Target, a DUF2203 domain-containing protein from bacteria: MPRLSKRTFSYDEAISLFPHVRDLTRAAVQQIETLVHTLESRGELETRRQELEEAQERIFRAWAQRVQALGAEVKGPWLVDWDSGDGYYCWRFPEEALAFFHSYEDGFAGRLPIN

Starting antibody Fv, heavy chain (HC) and light chain (LC) variable domains: VH: EVQLVQSGGGLVQPGRSLRLSCTASGFKSSLYENSWVRQAPGKGLEWVGFIMYESDGDTTEYAASVKGRFTISRDDSKSIAYLQMNSLKTEDTAVYYCTREFVRSSYWGQGTLVTVSS VL: DVVMTQSPLSLPVTPGEPASISCRSSQSLLQSSGANYLDWYLQKPGQSPQLLIYLISKRASGVPDRFSGSGSGTDFTLKISRVEAEDVGVYYCMQETHTLRWTFGPGTKVDIK

Predicted starting complex, target first:
Amino acid sequence: MPRLSKRTFSYDEAISLFPHVRDLTRAAVQQIETLVHTLESRGELETRRQELEEAQERIFRAWAQRVQALGAEVKGPWLVDWDSGDGYYCWRFPEEALAFFHSYEDGFAGRLPIN
Amino acid sequence: EVQLVQSGGGLVQPGRSLRLSCTASGFKSSLYENSWVRQAPGKGLEWVGFIMYESDGDTTEYAASVKGRFTISRDDSKSIAYLQMNSLKTEDTAVYYCTREFVRSSYWGQGTLVTVSS
Amino acid sequence: DVVMTQSPLSLPVTPGEPASISCRSSQSLLQSSGANYLDWYLQKPGQSPQLLIYLISKRASGVPDRFSGSGSGTDFTLKISRVEAEDVGVYYCMQETHTLRWTFGPGTKVDIK
């Protein structure tokens, strides 16, 4: 469902949404892995490197749009933040769980385990 | 065509400063963070630090041995990452590499020698 | 402060034979998220490092299938099923923390006998 960019999440709300975000992200990464494998198997990886870069950007943008439509924030490939009102619940593929939090100021580099 | 090209480096005296550059060609910079790794002559690899995406606020982290003296920055409009090295010590003598990773791909610059000697 | 060790530090090999390199961390690399970041790099003579294996067992692009990685917790292994002359160089394991801090092992120098 569409949401304003100002949505905040309790931890329970973020956890509820997380499996869907994880699945979307796994699918996007798989698209890229398949493309790389295809180019490698044809011996075309180096000669078509720029086409690969363009395709990766398109896959990333499509993924980002889907995640943002759920109300989460995309901070990079494959980094998703849920705004708690006090900072962000923070997840990066291929982490299996939503397990980290950071303040607005500290960013990803300052994230700490939840518990 | 998709590559990291490093510049800067050279011989400097202890206590002086030097700025290394890492130019990305053929990349989409929104997809990559940038890391720096160094290798002292005859030694192994040592992580120096990184800079995150602009959307994450360009947050940085550094190895304890360089924190407070080195600063990593980026200019996405020029596709360049920088390593500003201040208060250089003889222990900082090394080949410095910039690197990027995305999914199954890893890119390293050619390395830039920094020699800190009186 | 994670300390990474490797064994052996020097590994003379004969082409066509298998090779195995061990990497050990001072503490479990399994993060609270369930992630377990252990990579292997090769630095050939006179070259920049190149990624071989990421996430313990996944091969980077362009890496031949004779390279494989395995392990869990604190103990990790890189295997080369049949060594080729081009495999000469120094192999490093590397761990990545949840805040993207990297620690490299000391390296294993692989040379042809």
């Amino acid at each position: 469902m569409p949401r304003l960019s100002k949505r905040t999440f309790s931890y329970d709300e973020a956890i509820s949404l997380f499996p869907h975000v994880r699945d979307l992200t796994r699918a996007a990464v798989q698209q890229i892995e398949t493309l790389v494998h295809t180019l490698e198997s044809r011996g075309e990886l180096e000669t078509r490197r720029q086409e690969l870069e363009e395709a990766q950007e398109r896959i990333f943008r499509a993924w980002a749009q889907r995640v943002q439509a759920l109300g989460a924030e995309v901070k990079g490939p494959w980094l998703v933040d849920w705004d708690s009102g006090d900072g962000y619940y923070c997840w990066r593929f291929p982490e299996e769980a939503l397990a980290f939090f950071h303040s607005y100021e500290d960013g990803f580099a300052g994230r700490l385990p939840i518990n | 065509e998709v590559q990291l090209v490093q510049s800067g480096g050279g011989l400097v005296q202890p206590g002086r400063s030097l700025r290394l550059s890492c130019t990305a060609s053929g990349f989409k910079s929104s997809l990559y963070e940038n890391s720096w790794v160094r290798q002292a002559p005859g030694k192994g690899l040592e992580w120096v630090g990184f800079i995150m995406y602009e959307s994450d606020g360009d947050t940085t982290e550094y190895a304890a041995s360089v924190k407070g003296r080195f600063t990593i920055s980026r200019d996405d409009s020029k596709s360049i990452a920088y390593l500003q090295m201040n208060s250089l010590k003889t222990e900082d003598t090394a080949v410095y590499y910039c690197t990027r990773e995305f999914v199954r791909s890893s890119y390293w610059g050619q390395g830039t020698l920094v020699t800190v000697s009186s | 402060d994670v300390v990474m060790t490797q064994s052996p530090l020097s590994l003379p090999v004969t082409p066509g034979e298998p090779a195995s390199i061990s990497c050990r961390s001072s503490q479990s690399l399994l993060q609270s998220s369930g992630a377990n970041y252990l990579d292997w790099y090769l630095q050939k003579p006179g070259q920049s490092p190149q990624l071989l294996i990421y996430l313990i067992s996944k091969r980077a692009s362009g890496v031949p299938d004779r390279f494989s990685g395995s392990g869990s917790g604190t103990d990790f292994t890189l295997k080369i099923s049949r060594v080729e002359a081009e495999d000469v160089g120094v192999y490093y394991c590397m761990q990545e923390t949840h805040t993207l801090r990297w620690t490299f092992g000391p390296g294993t120098k692989v040379d042809i006998k």

The site ran from a helical face of the target, bearing Ile32, Arg49, Glu53 and Glu57, across Lys75 to Pro77, to the strands and loops between Arg92 and Arg111. Binder residues always carry HC or LC here, and residues without a prefix belong to the target. Numbering is sequential along each chain and follows no antibody scheme. All structures and binding outcomes were computed, and none was measured.

## Trial 1: LC S32I

LC Ser32, in CDR-L1, only grazed Ala99, Phe100 and Pro113 before it was changed to isoleucine. According to the model, S32I likely had little effect on binding. The isoleucine found no lasting partner, which suggested that this position lay too far toward the rim for a hydrophobic side chain to be buried. The starting design was retained.

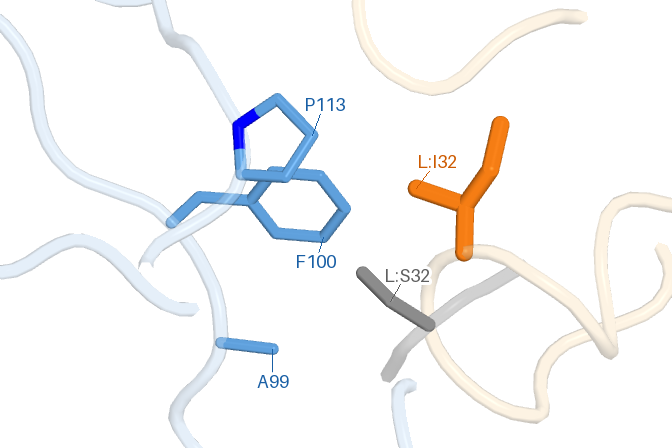
LC S32I near Ala99, Phe100 and Pro113, with the old side chain gray, the new one orange and target residues blue. In every panel, a dashed line is a polar contact in that particular model; the discussion ignores those that don't recur across predictions.

## Trial 2: LC S33G

The neighboring LC Ser33 lay against Glu95 and Phe100 and formed backbone hydrogen bonds with Glu96 and Ala97. For this binder, replacing it with glycine was predicted to be about neutral. Glycine merely brushed the target loop, while LC Tyr37 gained contact with Arg92 and LC Ala35 with Pro94. These gains may have offset the lost bonds. The edit was not kept.

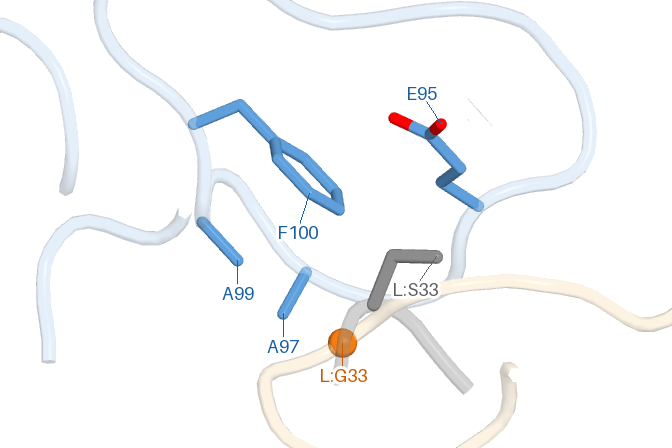
LC S33G beside Glu95, Ala97, Ala99 and Phe100.

## Trial 3: HC V103W

HC Val103, in CDR-H3, rested on Ile32 and Glu33 of the target and was exchanged for tryptophan. In predicted binding, the V103W variant was improved. The indole reached Val29, Phe93 and Pro94, and the residue hydrogen-bonded to Glu33. Tryptophan offers a broad nonpolar face with a donor on its edge, a combination that probably suited this hydrophobic patch bordered by an acid. This became the best design so far and the basis for further edits.

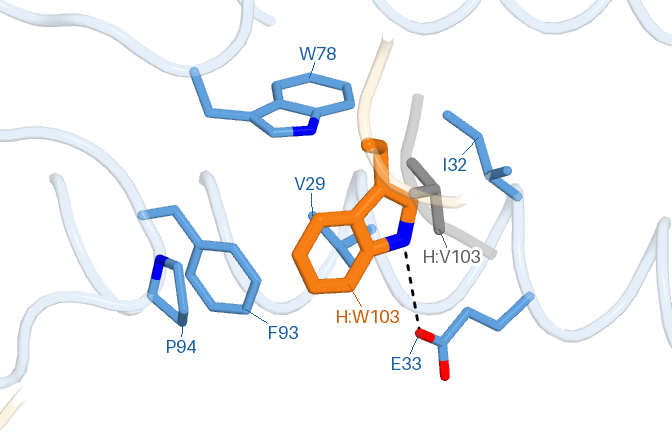
HC V103W among Val29, Ile32, Glu33, Trp78, Phe93 and Pro94.

## Trial 4: LC S33W

LC Ser33, with its backbone bonds to Glu96 and Ala97 and its contacts with Glu95 and Phe100, was now changed to tryptophan. The computed verdict on binding was that S33W worsened it. Tryptophan still met Glu95 and Phe100, but the backbone bonds vanished and the binder shifted on the target. Since glycine had lost those bonds without evident cost, the likelier problem was bulk in a tight space. The serine stayed.

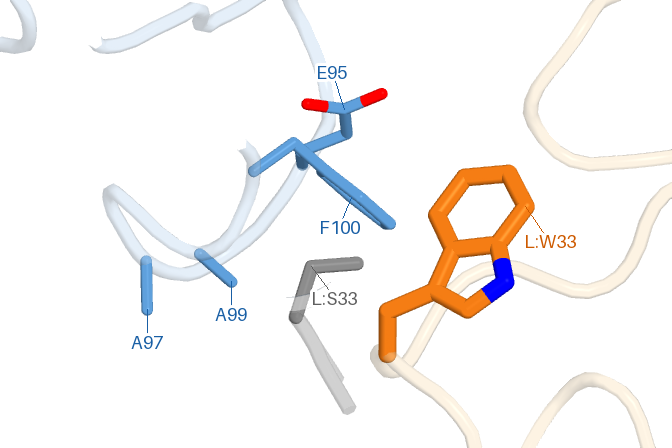
LC S33W beside Glu95, Ala97, Ala99 and Phe100.

## Trial 5: HC Y53T

HC Tyr53, in CDR-H2, covered Gly76, Pro77 and Leu79 and hydrogen-bonded to Arg92 and the Pro77 backbone. With threonine in its place, the binder was predicted to underperform the best design so far. Threonine made only glancing contact with Lys75. Although it also carries a hydroxyl, it was apparently too short to replace a ring lying across the proline and leucine. The edit was dropped.

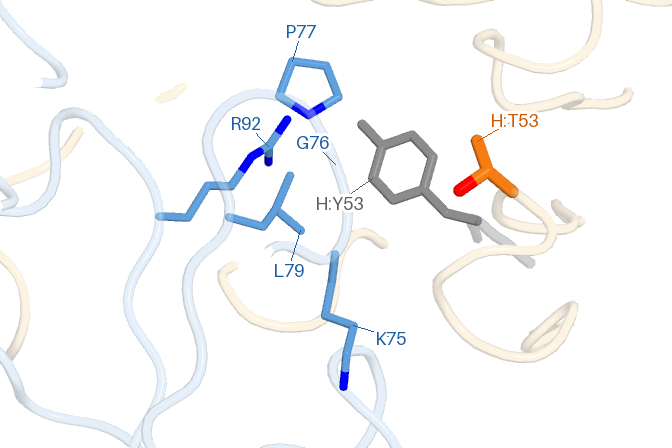
HC Y53T with Lys75, Gly76, Pro77, Leu79 and Arg92.

## Trial 6: HC E33Q

HC Glu33, in CDR-H1, formed a salt bridge with Arg92 and was replaced by its neutral amide, glutamine. The model indicated that E33Q likely diminished binding. Glutamine scarcely reached the arginine. Because the two side chains are nearly the same size, the result pointed to the negative charge as the useful feature, and the glutamate was retained.

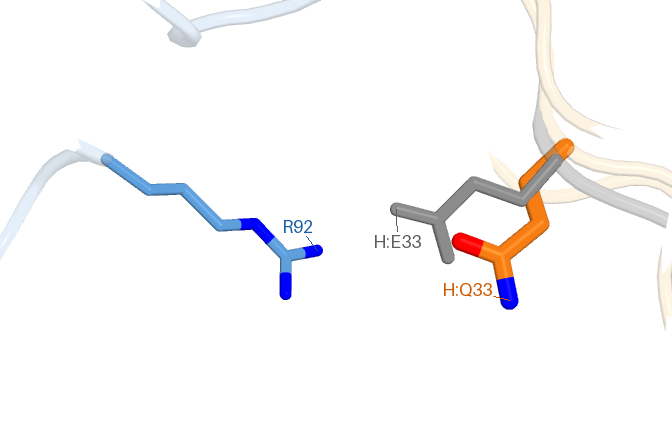
HC E33Q opposite Arg92.

## Trial 7: LC H98Q

LC His98, in CDR-L3, sat against Phe100 and Arg111, with hydrogen bonds to Arg111 that involved the backbone of each residue. Changing it to glutamine was predicted to hinder binding. Only the Phe100 contact survived. The flat, rigid imidazole had probably held this loop in register with Arg111 in a way that a flexible amide could not. The histidine remained.

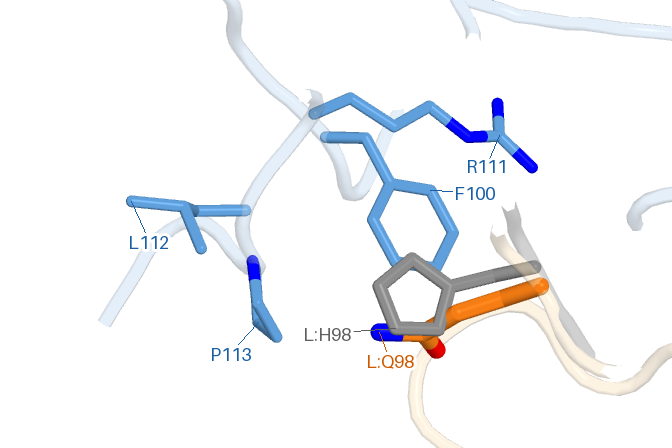
LC H98Q with Phe100, Arg111, Leu112 and Pro113.

## Trial 8: LC L100Y

LC Leu100, further along CDR-L3, leaned on Phe108 and was changed to tyrosine. Binding of the L100Y variant was computed to be impaired. Tyrosine kept the Phe108 contact and added none, while distant HC Phe27 and HC Tyr107 stopped packing against Glu53. The local contacts did not explain the result, though a hydroxyl without a partner may have carried a cost. The edit was set aside.

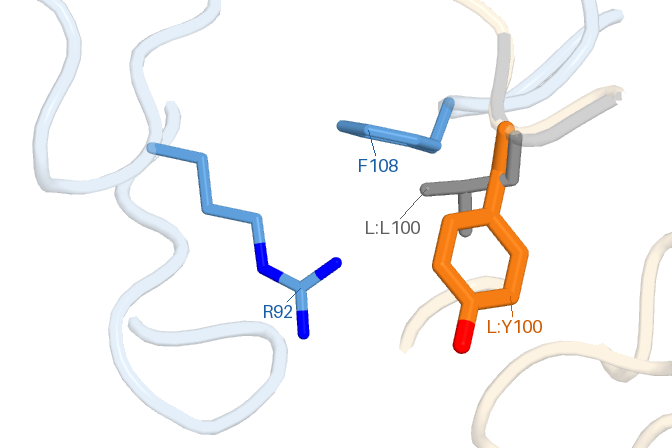
LC L100Y near Arg92 and Phe108.

## Trial 9: HC S55T

HC Ser55, in CDR-H2, touched Lys75 and hydrogen-bonded to its backbone. Threonine added a methyl group at this position. The modelled verdict on S55T was weaker binding. Both interactions with Lys75 persisted, although HC Phe27 and HC Tyr107 again lost their packing against Glu53. The branched side chain may have nudged the loop, but the contacts gave no clear cause. Serine was kept.

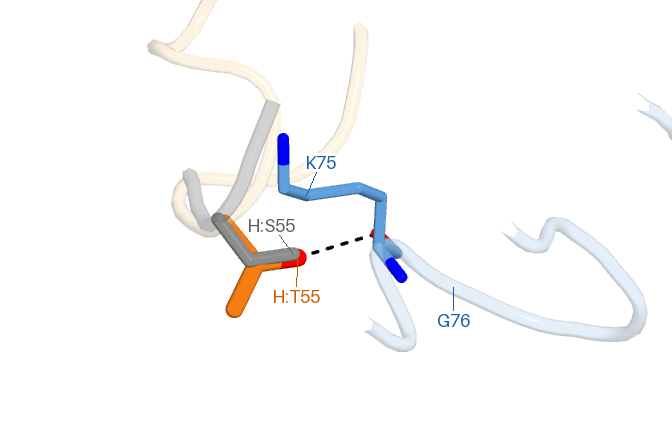
HC S55T beside Lys75 and Gly76.

## Trial 10: HC Y53H

HC Tyr53, which spanned Gly76, Pro77 and Leu79 and bonded to Arg92 and the Pro77 backbone, was next replaced by histidine. With Y53H in place, the binder appeared in the model to fall short of the best design so far. Like threonine, histidine only skimmed Lys75, and HC Ser55 lost its hydrogen bond. A smaller aromatic ring therefore seemed insufficient, and the position probably needed the full reach of tyrosine, which stayed.

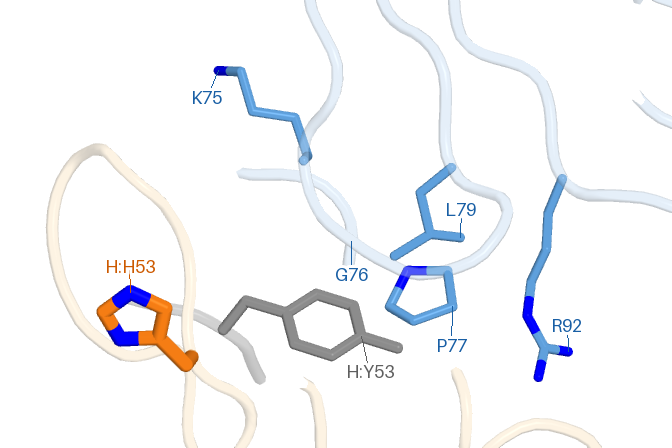
HC Y53H with Lys75, Gly76, Pro77, Leu79 and Arg92.

## Trial 11: LC L100F

LC Leu100, whose partner was Phe108, was this time exchanged for phenylalanine. By the model's account, L100F likely left binding about the same. The ring met both Phe108 and Arg92, but HC Met52 lost Phe108 and HC Tyr53 lost its hydrogen bonds, so gains and losses may have cancelled. The comparison with tyrosine suggested that a ring was tolerated here and its hydroxyl was the liability. Leucine was carried forward.

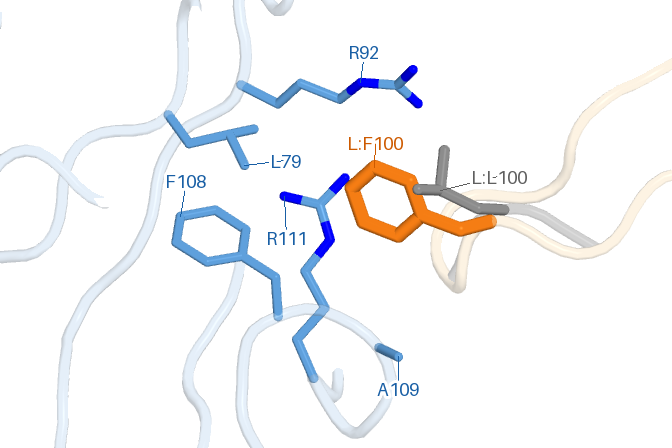
LC L100F among Leu79, Arg92, Phe108, Ala109 and Arg111.

## Trial 12: HC M52V

HC Met52, in CDR-H2, also lay against Phe108 and was shortened to valine. This edit was predicted to hinder binding severely. Valine made no persistent contact with the target, and other contacts lapsed, including HC Phe50 with Ala109 and HC Val2 with Arg49. The long, flexible methionine had probably filled space beside Phe108 that a short, branched side chain could not, helping to seat the whole binder. The edit was discarded.

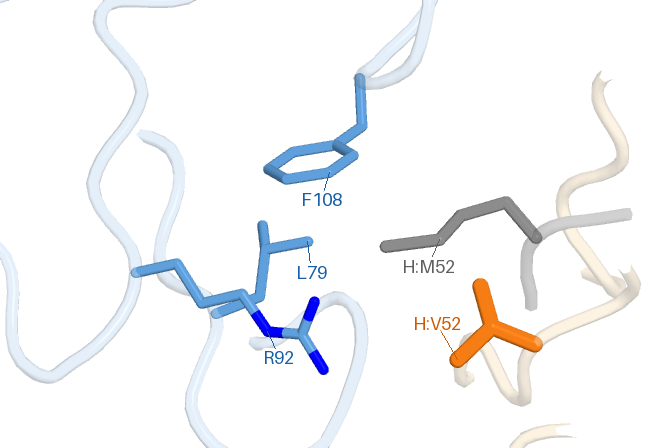
HC M52V near Leu79, Arg92 and Phe108.

## Trial 13: HC D56T

HC Asp56, in CDR-H2, contacted Gly107 and Phe108 and hydrogen-bonded to the Phe108 backbone, but it also lay near the like-charged Asp81. It was changed to threonine. In computed binding, the D56T variant was impaired. Threonine settled against Lys75 and gave up the Phe108 loop. That attachment seemed to be worth more than any relief from charge repulsion, and the aspartate stayed.

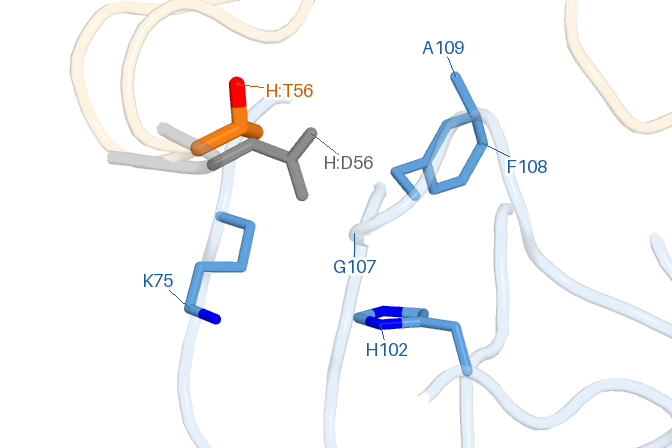
HC D56T with Lys75, His102, Gly107, Phe108 and Ala109.

## Trial 14: HC Y107R

HC Tyr107, at the end of CDR-H3, rested against Glu53 and hydrogen-bonded to it before being replaced by arginine. The predicted verdict was that Y107R worsened binding. Arginine formed a salt bridge with Glu53 but came close to Arg49, and HC Tyr32 lost its own bond to Glu53. Repulsion and lost ring packing probably outweighed the new ion pair. The edit was not adopted.

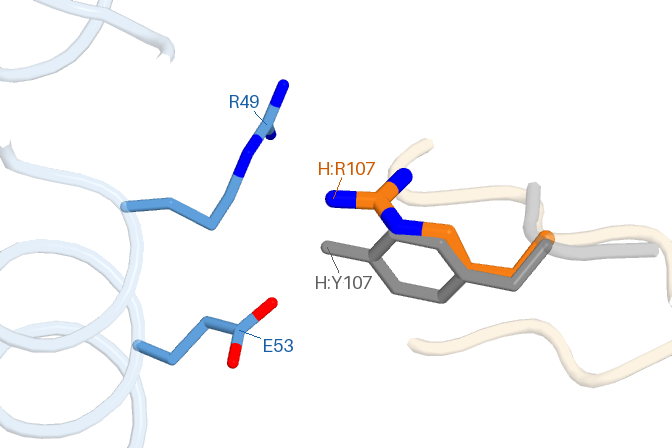
HC Y107R near Arg49 and Glu53.

## Trial 15: HC Y107D

The same HC Tyr107, packed against and bonded to Glu53, was changed to aspartate. With Y107D in place, the binder was expected to bind less well than the best design so far. The pattern mirrored that of arginine, with a salt bridge to Arg49 and a like charge beside Glu53. Either charge thus met both a partner and an opponent, which plausibly explained the preference for neutral tyrosine. It was retained.

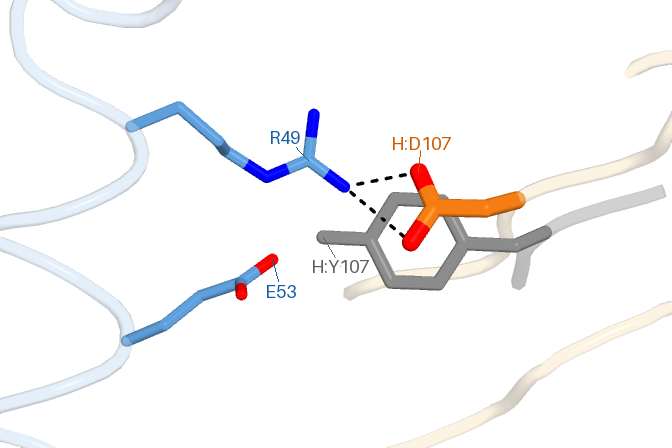
HC Y107D near Arg49 and Glu53.

## Trial 16: HC K28N

HC Lys28, in CDR-H1, lay along Glu57 without a steady salt bridge and was replaced by asparagine. The model indicated that K28N likely enhanced binding. Asparagine preserved the contact and added a hydrogen bond to Glu57, although HC Tyr53 lost its bond to Arg92. A short amide may have presented its donor more reliably than the mobile lysine. The edit was kept.

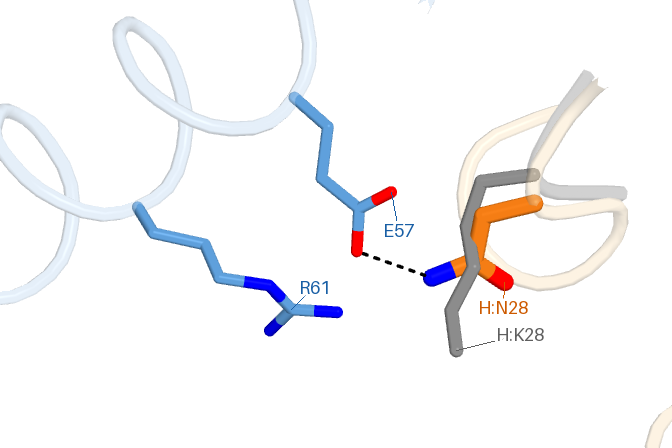
HC K28N near Glu57 and Arg61.

## What the predictions favored

The overall best design combined HC V103W and HC K28N. It was predicted to bind better than the starting design, and its interface was modelled with confidence.

Final sequences: VH: EVQLVQSGGGLVQPGRSLRLSCTASGFNSSLYENSWVRQAPGKGLEWVGFIMYESDGDTTEYAASVKGRFTISRDDSKSIAYLQMNSLKTEDTAVYYCTREFWRSSYWGQGTLVTVSS VL: DVVMTQSPLSLPVTPGEPASISCRSSQSLLQSSGANYLDWYLQKPGQSPQLLIYLISKRASGVPDRFSGSGSGTDFTLKISRVEAEDVGVYYCMQETHTLRWTFGPGTKVDIK

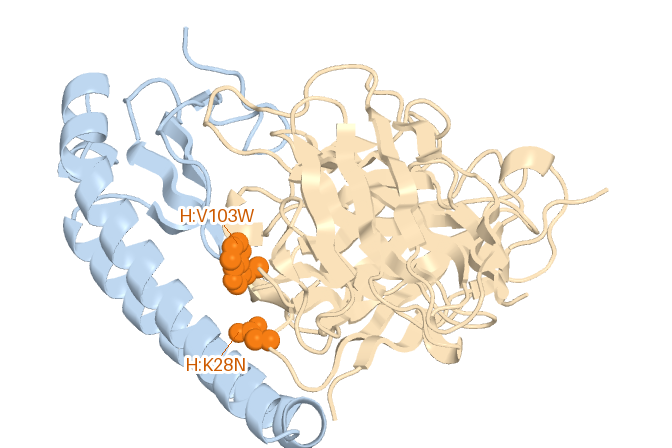
The final complex, with the target pale blue, the binder pale orange and the side chains that differ from the start as orange spheres.

The predictions favored nonpolar side chains long enough to reach the target's hydrophobic patches: tryptophan at HC 103 against Val29, Trp78, Phe93 and Pro94, tyrosine at HC 53 across Pro77 and Leu79, and methionine at HC 52 with leucine or phenylalanine at LC 100 against Phe108. Among polar contacts, they favored a negative charge at HC 33 for Arg92, asparagine at HC 28 for Glu57, and neutral tyrosine at HC 107 between Arg49 and Glu53. Serine at HC 55, aspartate at HC 56 and histidine at LC 98 supplied hydrogen bonds to the target's backbone.

The models disfavored shortening HC 53 and especially HC 52, neutralizing HC 33, and placing either charge at HC 107. Bulk at LC 33, a methyl branch at HC 55 and tyrosine at LC 100 were also predicted to weaken binding, as was giving up the backbone bonds of HC 56 or LC 98.